# Fitting a helical minibinder to ribosomal protein uS10c

A surface that mixes charged and nonpolar groups poses a chemical problem: covering the nonpolar groups is favorable, but taking water away from a charge is costly unless a partner replaces it. The site on small ribosomal subunit protein uS10c is such a surface, built from strands and loops.

Target sequence: MKIRLQIKAYDYRLMNQVCDKICSIVTLTNANLKGPVPLPTRRKIYCVLRSPHVNKDAREHFEIKTYKRLIDIQNSSLQTIDSLKQLNLPAGIDLCVNFI

The starting design was a helical minibinder of 91 residues: DDDDYELFREIKEDFREVVRDVIREIRRRRREARGEDEREELKEEIREVIKELKEEIQEALKTIAKYVDDPELKREMREFKEEMFRELEEA

In silico complex, binder last:
């Protein structure tokens, strides 16, 4: 059974922590892992006000970045799936699970 | 392997979407810029965004290359990178 995980986060360090946990679960349940593949970062400009007289440096630093990773899991078992379902994700993580 | 081709196809679609969105935003910002000072600021912002996106494309393809043994797929990955870089440079 093949599983594709897509993980989104606003925090780079939090993303890495979650990816490490997922990798550990996959290894412990004897499944195969491909990834994490860094997918393109989504950038939203103007999530902070466009007030007059804001200097240029302030505008460039007010991007909201959404980091995205893709992980493929091959040869997953029911134990792999159960462990992933029981994984406690911190706030700010969006996990999308697709079966392929 | 067919799984590797499917993985690459998914990644291509994601990158094409982001590249297209970035180019559209660049063109919009250029139309809205007023005056010499705004245009110069925009040029520098555009250069930085393009540089960052190129680095992301390269890092993603390097990561996938660890799992790909098929030389034809590796060739397609290089061609995709060059295509995306060309589109970004034309923007």
């Amino acid at each position: 059974m093949k599983i594709r995980l897509q993980i989104k986060a606003y925090d780079y360090r939090l993303m890495n922590q979650v990816c490490d946990k997922i990798c550990s679960i996959v290894t412990l349940t004897n499944a195969n892992l491909k990834g994490p593949v860094p997918l393109p970062t989504r950038r939203k400009i103007y999530c902070v006000l466009r007030s007059p007289h804001v200097n240029k440096d302030a505008r460039e630093h007010f991007e909201i970045k959404t980091y995205k990773r893709l992980i493929d899991i091959q040869n997953s078992s029911l134990q792999t799936i159960d462990s992933l379902k029981q994984l406690n994700l911190p706030a700010g993580i969006d996990l999308c699970v697709n079966f392929i | 392997d067919d799984d590797d081709y499917e993985l690459f196809r998914e990644i291509k679609e994601d990158f094409r979407e982001v590249v297209r969105d970035v180019i559209r935003e660049i063109r919009r910002r250029r139309r809205e810029a007023r005056g010499e000072d705004e245009r110069e600021e925009l040029k520098e912002e555009i250069r930085e965004v393009i540089k960052e996106l190129k680095e992301e494309i390269q890092e993603a393809l390097k990561t996938i290359a660890k799992y790909v043994d098929d030389p034809e797929l590796k060739r397609e990955m290089r061609e995709f990178k060059e295509e995306m870089f060309r589109e970004l440079e034309e923007a």

Every structure and change in binding described here was predicted by computation rather than observed in an experiment. Each variant was made by mutating the parent, meaning the best binder design up to that point.

## 1. E17V, E41D and T63M

With E17V, E41D and T63M, predicted binding was reduced. On binder helix 1, Glu17 had formed a salt bridge with target Arg42, which valine could only graze. On helix 2, Met63 covered target Val37 and Pro38 as threonine had, and Asp41 hardly engaged the target. The lost charge pair was a plausible cause, though it was not tested alone.

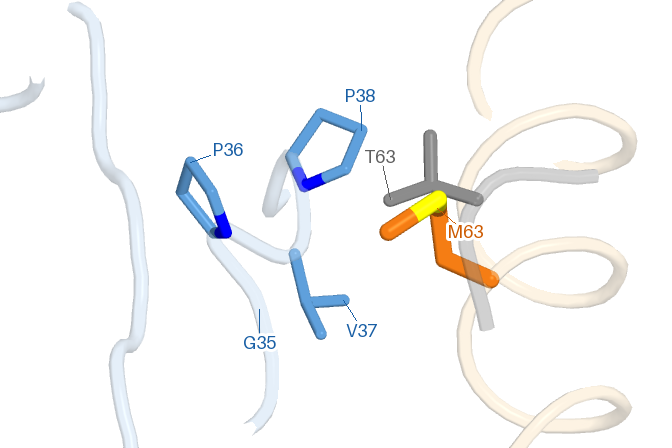
T63M beside target Val37 and Pro38, with the old side chain gray, the new one orange and target residues blue. Throughout, dashed lines are the polar contacts of just the one model drawn; some don't hold up in repeat predictions, and the text doesn't count them.

## 2. L7F and T63V

The variant carrying L7F and T63V outperformed the start in silico and became the parent. Binder Leu7 had rested against target Leu70, whereas the broader phenylalanine also reached target Lys34, Val37 and Asp72. Binder Val63 kept threonine's contacts with target Val37 and Pro38, offering a methyl in place of a hydroxyl. Either wider packing or a better nonpolar match could have helped.

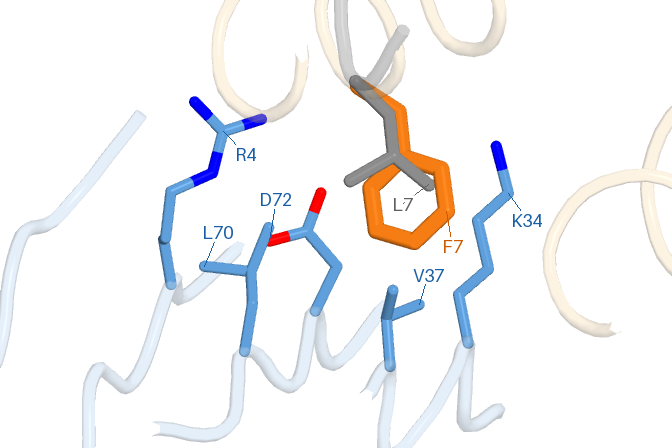
L7F among target Lys34, Val37, Leu70 and Asp72.

## 3. Q58R and A60S

The modelled interface deteriorated with Q58R and A60S. Binder position 58 made no lasting contact in either form. Binder Ala60 had lain at the edge of target Val37 and Pro38, and serine added a hydrogen bond to that proline's backbone. The bond may not have repaid the cost of desolvating a hydroxyl.

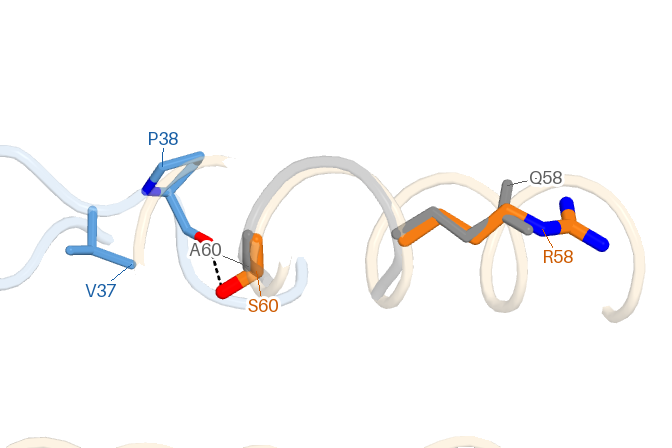
A60S and Q58R, shown with target Val37 and Pro38.

## 4. R29L, E52K and E56I

Together, R29L, E52K and E56I greatly reduced predicted binding. Binder Glu52 and Glu56 had both paired with target Arg43, and Glu56 had also hydrogen-bonded to target Thr41. Lysine and isoleucine kept none of these bonds. The binder shifted, leaving its Ile56 against target Pro40 and its Leu29 against target Leu49. Dismantling the polar network probably outweighed the new packing.

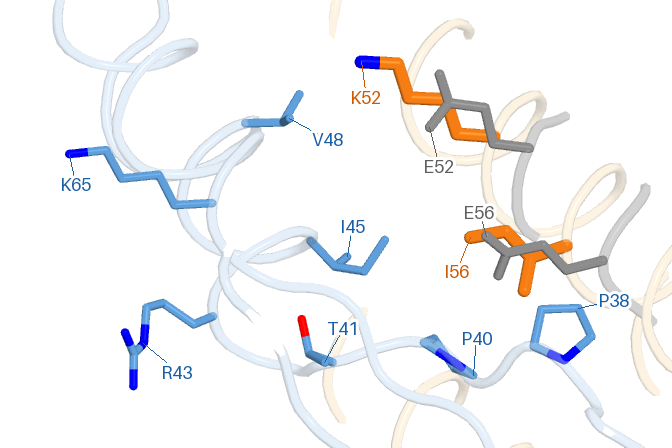
E56I and E52K with target Pro40, Thr41, Arg43 and Val48.

## 5. D14V and E59D

A binder with D14V and E59D was predicted to bind more weakly. Its Asp14 had bridged target Arg42 and Lys68; valine kept only the contact with target Leu39, and the binder moved. Since binder position 59 merely brushed target Pro38 before and after, the missing carboxylate at 14 seemed the likelier cause.

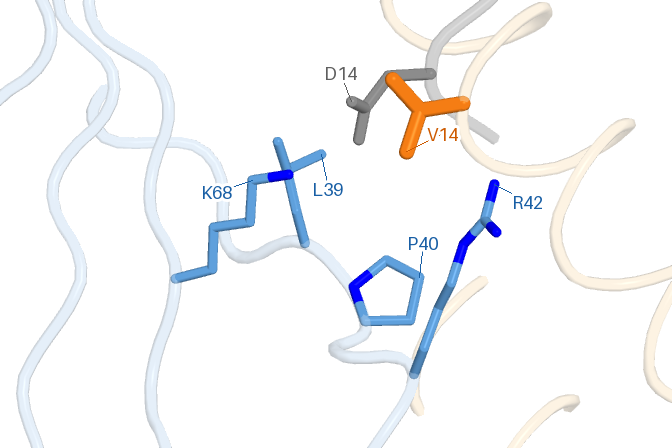
D14V near target Leu39, Arg42 and Lys68.

## 6. D14S and V63E

The D14S and V63E variant underperformed in silico. Binder Ser14, although polar, did not replace the salt bridges to target Arg42 and Lys68. Binder Glu63 lost contact with target Val37 and brought a charge beside target Pro38. The binder shifted again, and either mutation could have contributed.

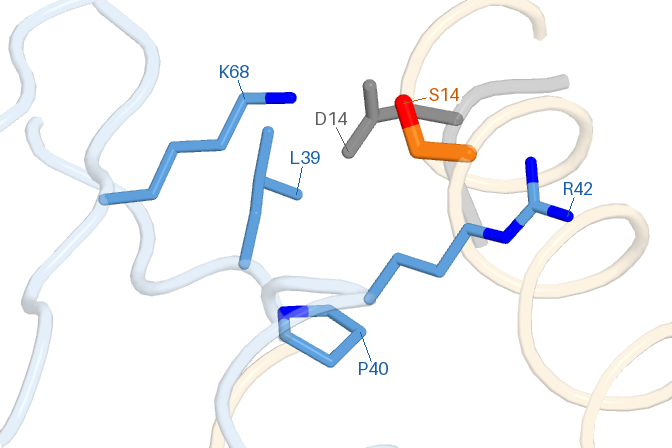
D14S near target Leu39, Arg42 and Lys68.

## 7. E41K and E52D

Predicted binding was essentially unchanged by E41K and E52D, so the parent stayed. Binder Lys41 gave up a salt bridge with target Arg59, and the shorter Asp52 scarcely reached target Arg43. Those pairs apparently added little, as is common for salt bridges exposed to water.

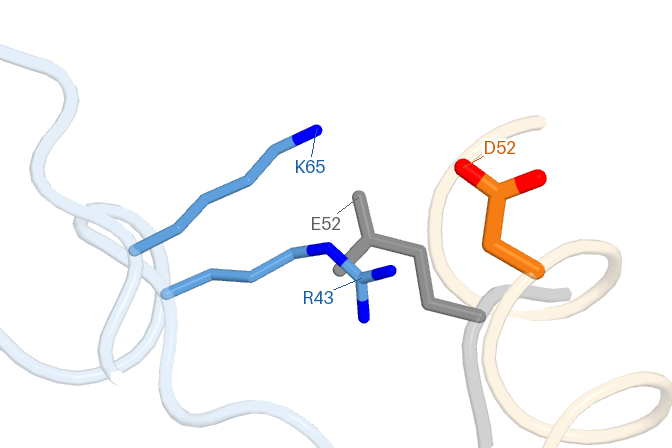
E52D with target Arg43 and Lys65.

## 8. E6S, F15G and D37A

The modelled interface improved with E6S, F15G and D37A, and all three were carried forward. Binder Ser6 hydrogen-bonded to target Arg4, which glutamate had only skimmed. However, binder Gly15 surrendered most of phenylalanine's packing against target Pro40, and binder Glu17 lost its bridge to target Arg42. Binder position 37 stayed off the interface. The new hydrogen bond may have helped, but the contacts did not fully explain the gain.

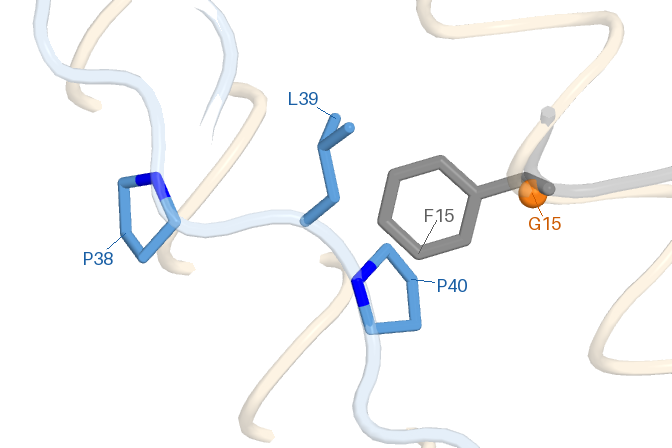
F15G beside target Pro38, Leu39 and Pro40.

## 9. D14E and I64F

D14E and I64F gave a variant predicted to bind more tightly, which became the parent. Binder Glu14 retained the bridges to target Arg42 and Lys68 and the contact with target Leu39, and now also packed against Lys68. Binder Phe64 made less contact with target Val37 than isoleucine had. The longer acid thus offered the readier explanation, although the mutations were not separated.

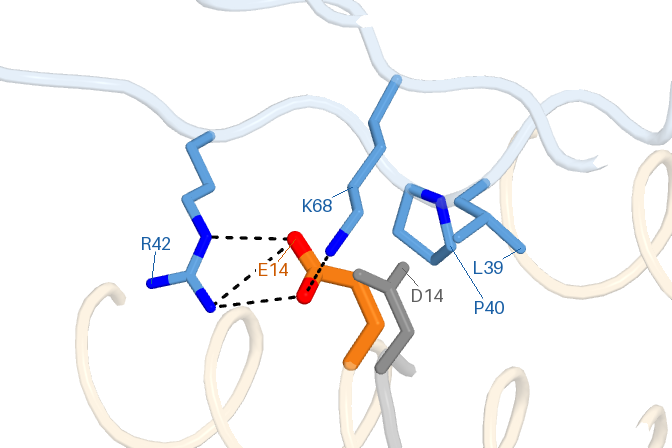
D14E among target Leu39, Arg42 and Lys68.

## 10. F7R and E14D

With F7R and E14D, the modelled interface deteriorated sharply. Binder Arg7 gained a salt bridge to target Asp72, but lost the ring's contacts with target Val37 and Leu70 and sat near the like charge of target Lys34. Binder Asp14 kept both bridges while giving up packing on target Lys68. Lost nonpolar contact and repulsion probably outweighed the new ion pair.

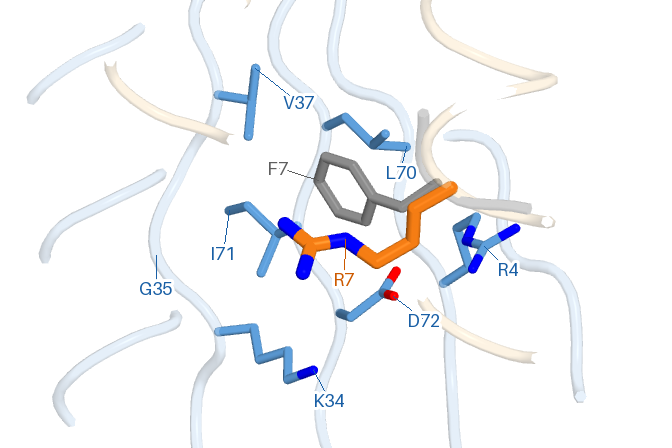
F7R among target Lys34, Val37, Leu70 and Asp72.

## 11. F7M and E89D

F7M and E89D left predicted binding about the same and were not retained. Binder Met7 touched less of the target than phenylalanine had but held onto target Leu70 and Asp72, while binder Ile11 picked up target Val37. Position 89, on binder helix 3, lay outside the interface. A flexible hydrophobic side chain appeared to be an adequate substitute for the ring.

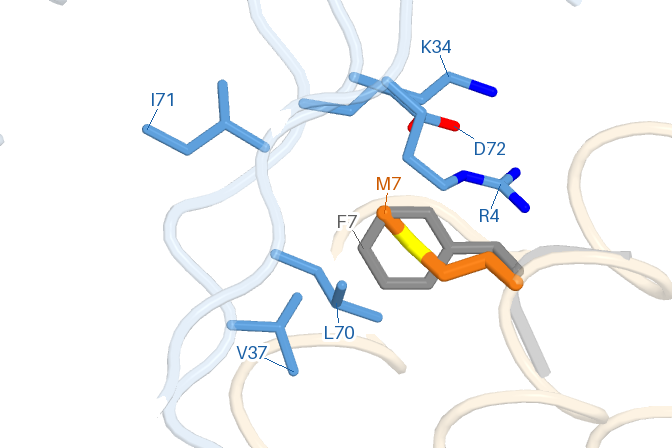
F7M with target Val37, Leu70 and Asp72.

## 12. E14L and I57V

The variant with E14L and I57V underperformed the parent in silico. Binder Leu14 lay against target Leu39 and Leu70, but the bridges to target Arg42 and Lys68 vanished and the binder moved. Binder position 57 remained only marginally in touch with target Pro40. Nonpolar packing seemed unable to replace the acid at 14.

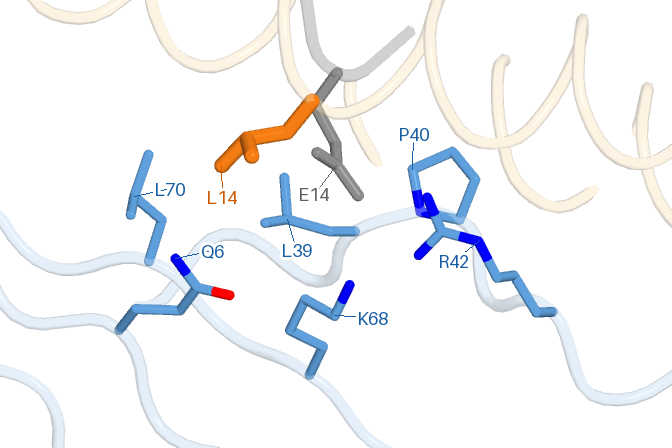
E14L among target Leu39, Arg42, Lys68 and Leu70.

## 13. E10I and E90A

E10I and E90A roughly matched the parent in silico and were set aside. Binder Glu10 had paired with target Arg4, hydrogen-bonded to target Gln6 and touched target Leu70. Isoleucine lost the polar bonds but packed against that arginine and leucine, perhaps an even trade. Binder position 90 had no stable target partner.

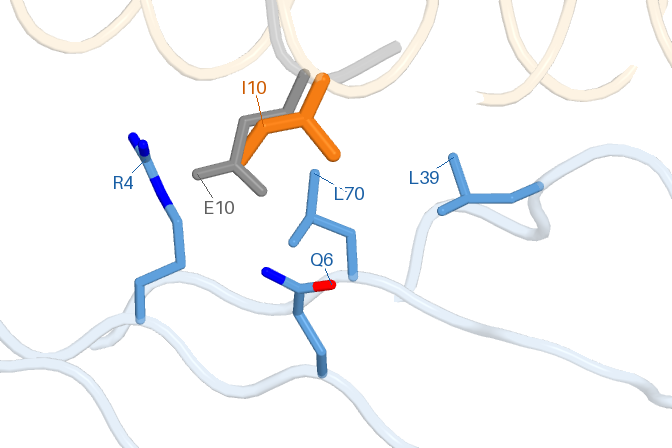
E10I near target Arg4, Gln6 and Leu70.

## 14. E10F and E32D

Predicted binding was greatly reduced by E10F and E32D. Binder Phe10 packed against target Gln6, Leu39 and Leu70 but, unlike glutamate or isoleucine, did not engage target Arg4. Binder Asp3 and Phe7 also lost their hold on that arginine. With binder position 32 away from the interface, the bulky ring may have disturbed the seating of helix 1.

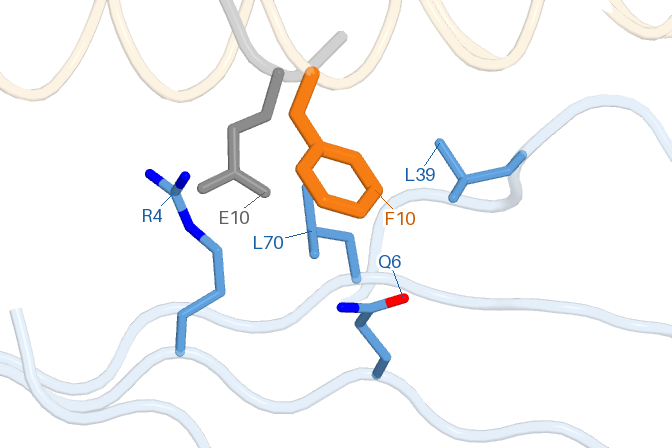
E10F near target Arg4, Gln6, Leu39 and Leu70.

## 15. E56M and F64I

The binder bearing E56M and F64I was predicted to bind far more weakly. Its Met56 rested on target Pro40, without glutamate's bonds to target Arg43 and the backbone of target Thr41. Binder Ile64 regained packing on target Val37, while helix 1 lost contacts with target Arg4. Removing the acid was a likely cost, though the reversion at 64 may have added to it.

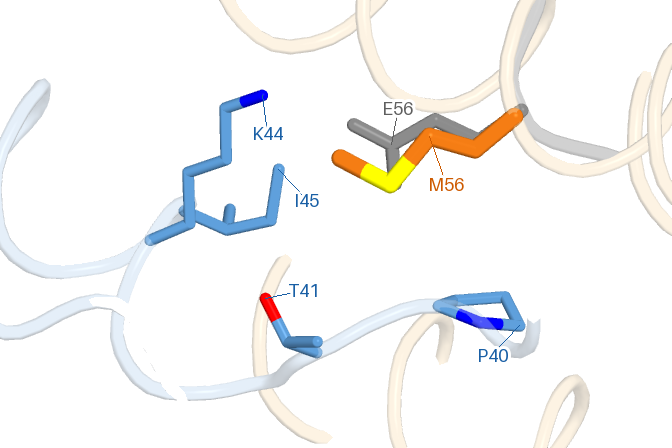
E56M near target Pro40 and Thr41, with the old binder laid onto the new pose.

## 16. R29K and E56K

R29K and E56K made the modelled interface deteriorate severely. Binder Lys56 still hydrogen-bonded to target Thr41 but could not pair with target Arg43. The binder shifted, its Lys29 meeting target Ile45 and its Glu14 parting from target Arg42. Hydrogen bonding alone thus seemed insufficient at 56, which pointed to a need for negative charge.

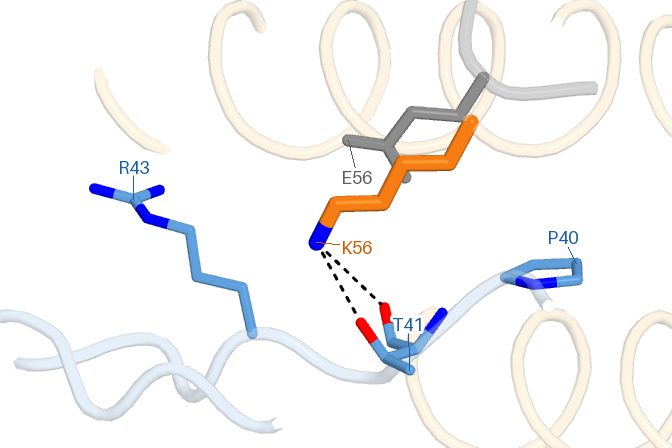
E56K with target Pro40, Thr41 and Arg43.

## 17. D3N and F64P

After D3N and F64P, predicted binding was reduced. Binder Asp3 had made a salt bridge to target Lys2 and a backbone hydrogen bond to target Arg4; neutral asparagine kept neither. Binder Pro64 lost the ring's faint contact with target Val37 and might also have strained helix 2, since proline lacks a backbone amide hydrogen.

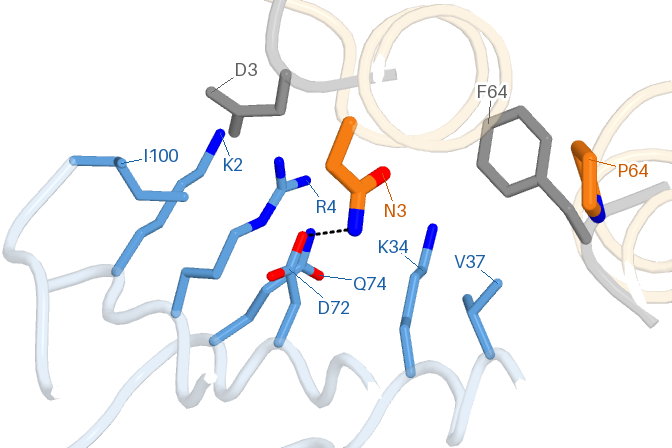
D3N and F64P with target Lys2, Arg4 and Val37.

## 18. L53E and A60L

The L53E and A60L variant underperformed in silico. Both positions had been marginal to the interface; now binder Glu53 paired with target Arg43, and binder Leu60 covered target Val37, Pro38 and Leu39. Meanwhile, binder Ile11 lost target Leu39 and binder Glu14 lost target Arg42. The new contacts on helix 2 may have come at the expense of helix 1.

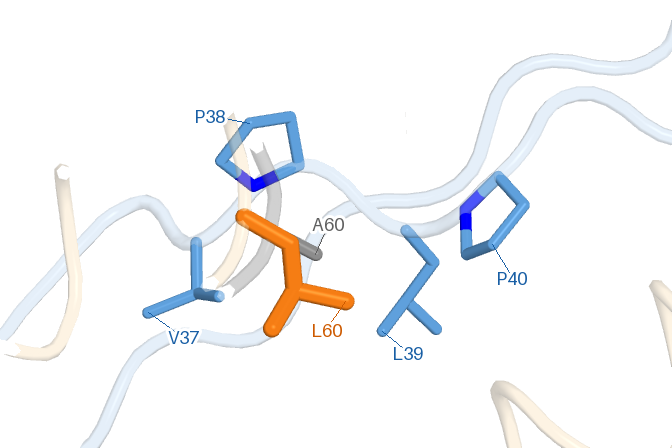
A60L beside target Val37, Pro38 and Leu39.

## What the target wants from a binder

Variant 9 was the best design and was predicted to bind far more tightly than the start, with a confidently modelled interface. It carried E6S, L7F, D14E, F15G, D37A, T63V and I64F.

Final sequence: DDDDYSFFREIKEEGREVVRDVIREIRRRRREARGEAEREELKEEIREVIKELKEEIQEALKVFAKYVDDPELKREMREFKEEMFRELEEA

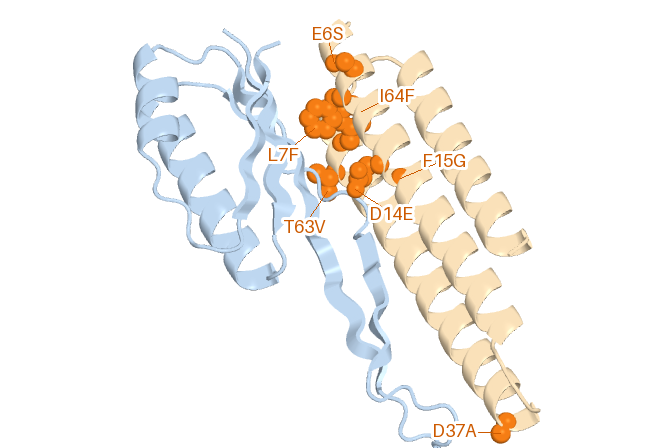
The final complex, with the target pale blue, the binder pale orange and side chains that differ from the start as orange spheres.

Because mutations always came in groups, the preferences of single positions are inferences. The predictions favor acids facing the target's basic residues, above all at binder position 14, between target Arg42 and Lys68, and at 56, beside target Thr41 and Arg43. Glutamate filled both in the best design. Binder Asp3, opposite target Lys2, also appears worth keeping, whereas the bridges from binder positions 41 and 52 seem dispensable.

For packing, the predictions favor phenylalanine or methionine at binder position 7 over target Leu70, and valine at 63 against target Val37 and Pro38. Binder position 10 accepts glutamate or isoleucine, both of which reach target Arg4. Binder Ile11, Val18 and Tyr67 also line the interface but were never varied.

The predictions argue against removing the binder's acids at 14 or 56, and against arginine at 7, phenylalanine at 10, serine or leucine at 60, and proline at 64.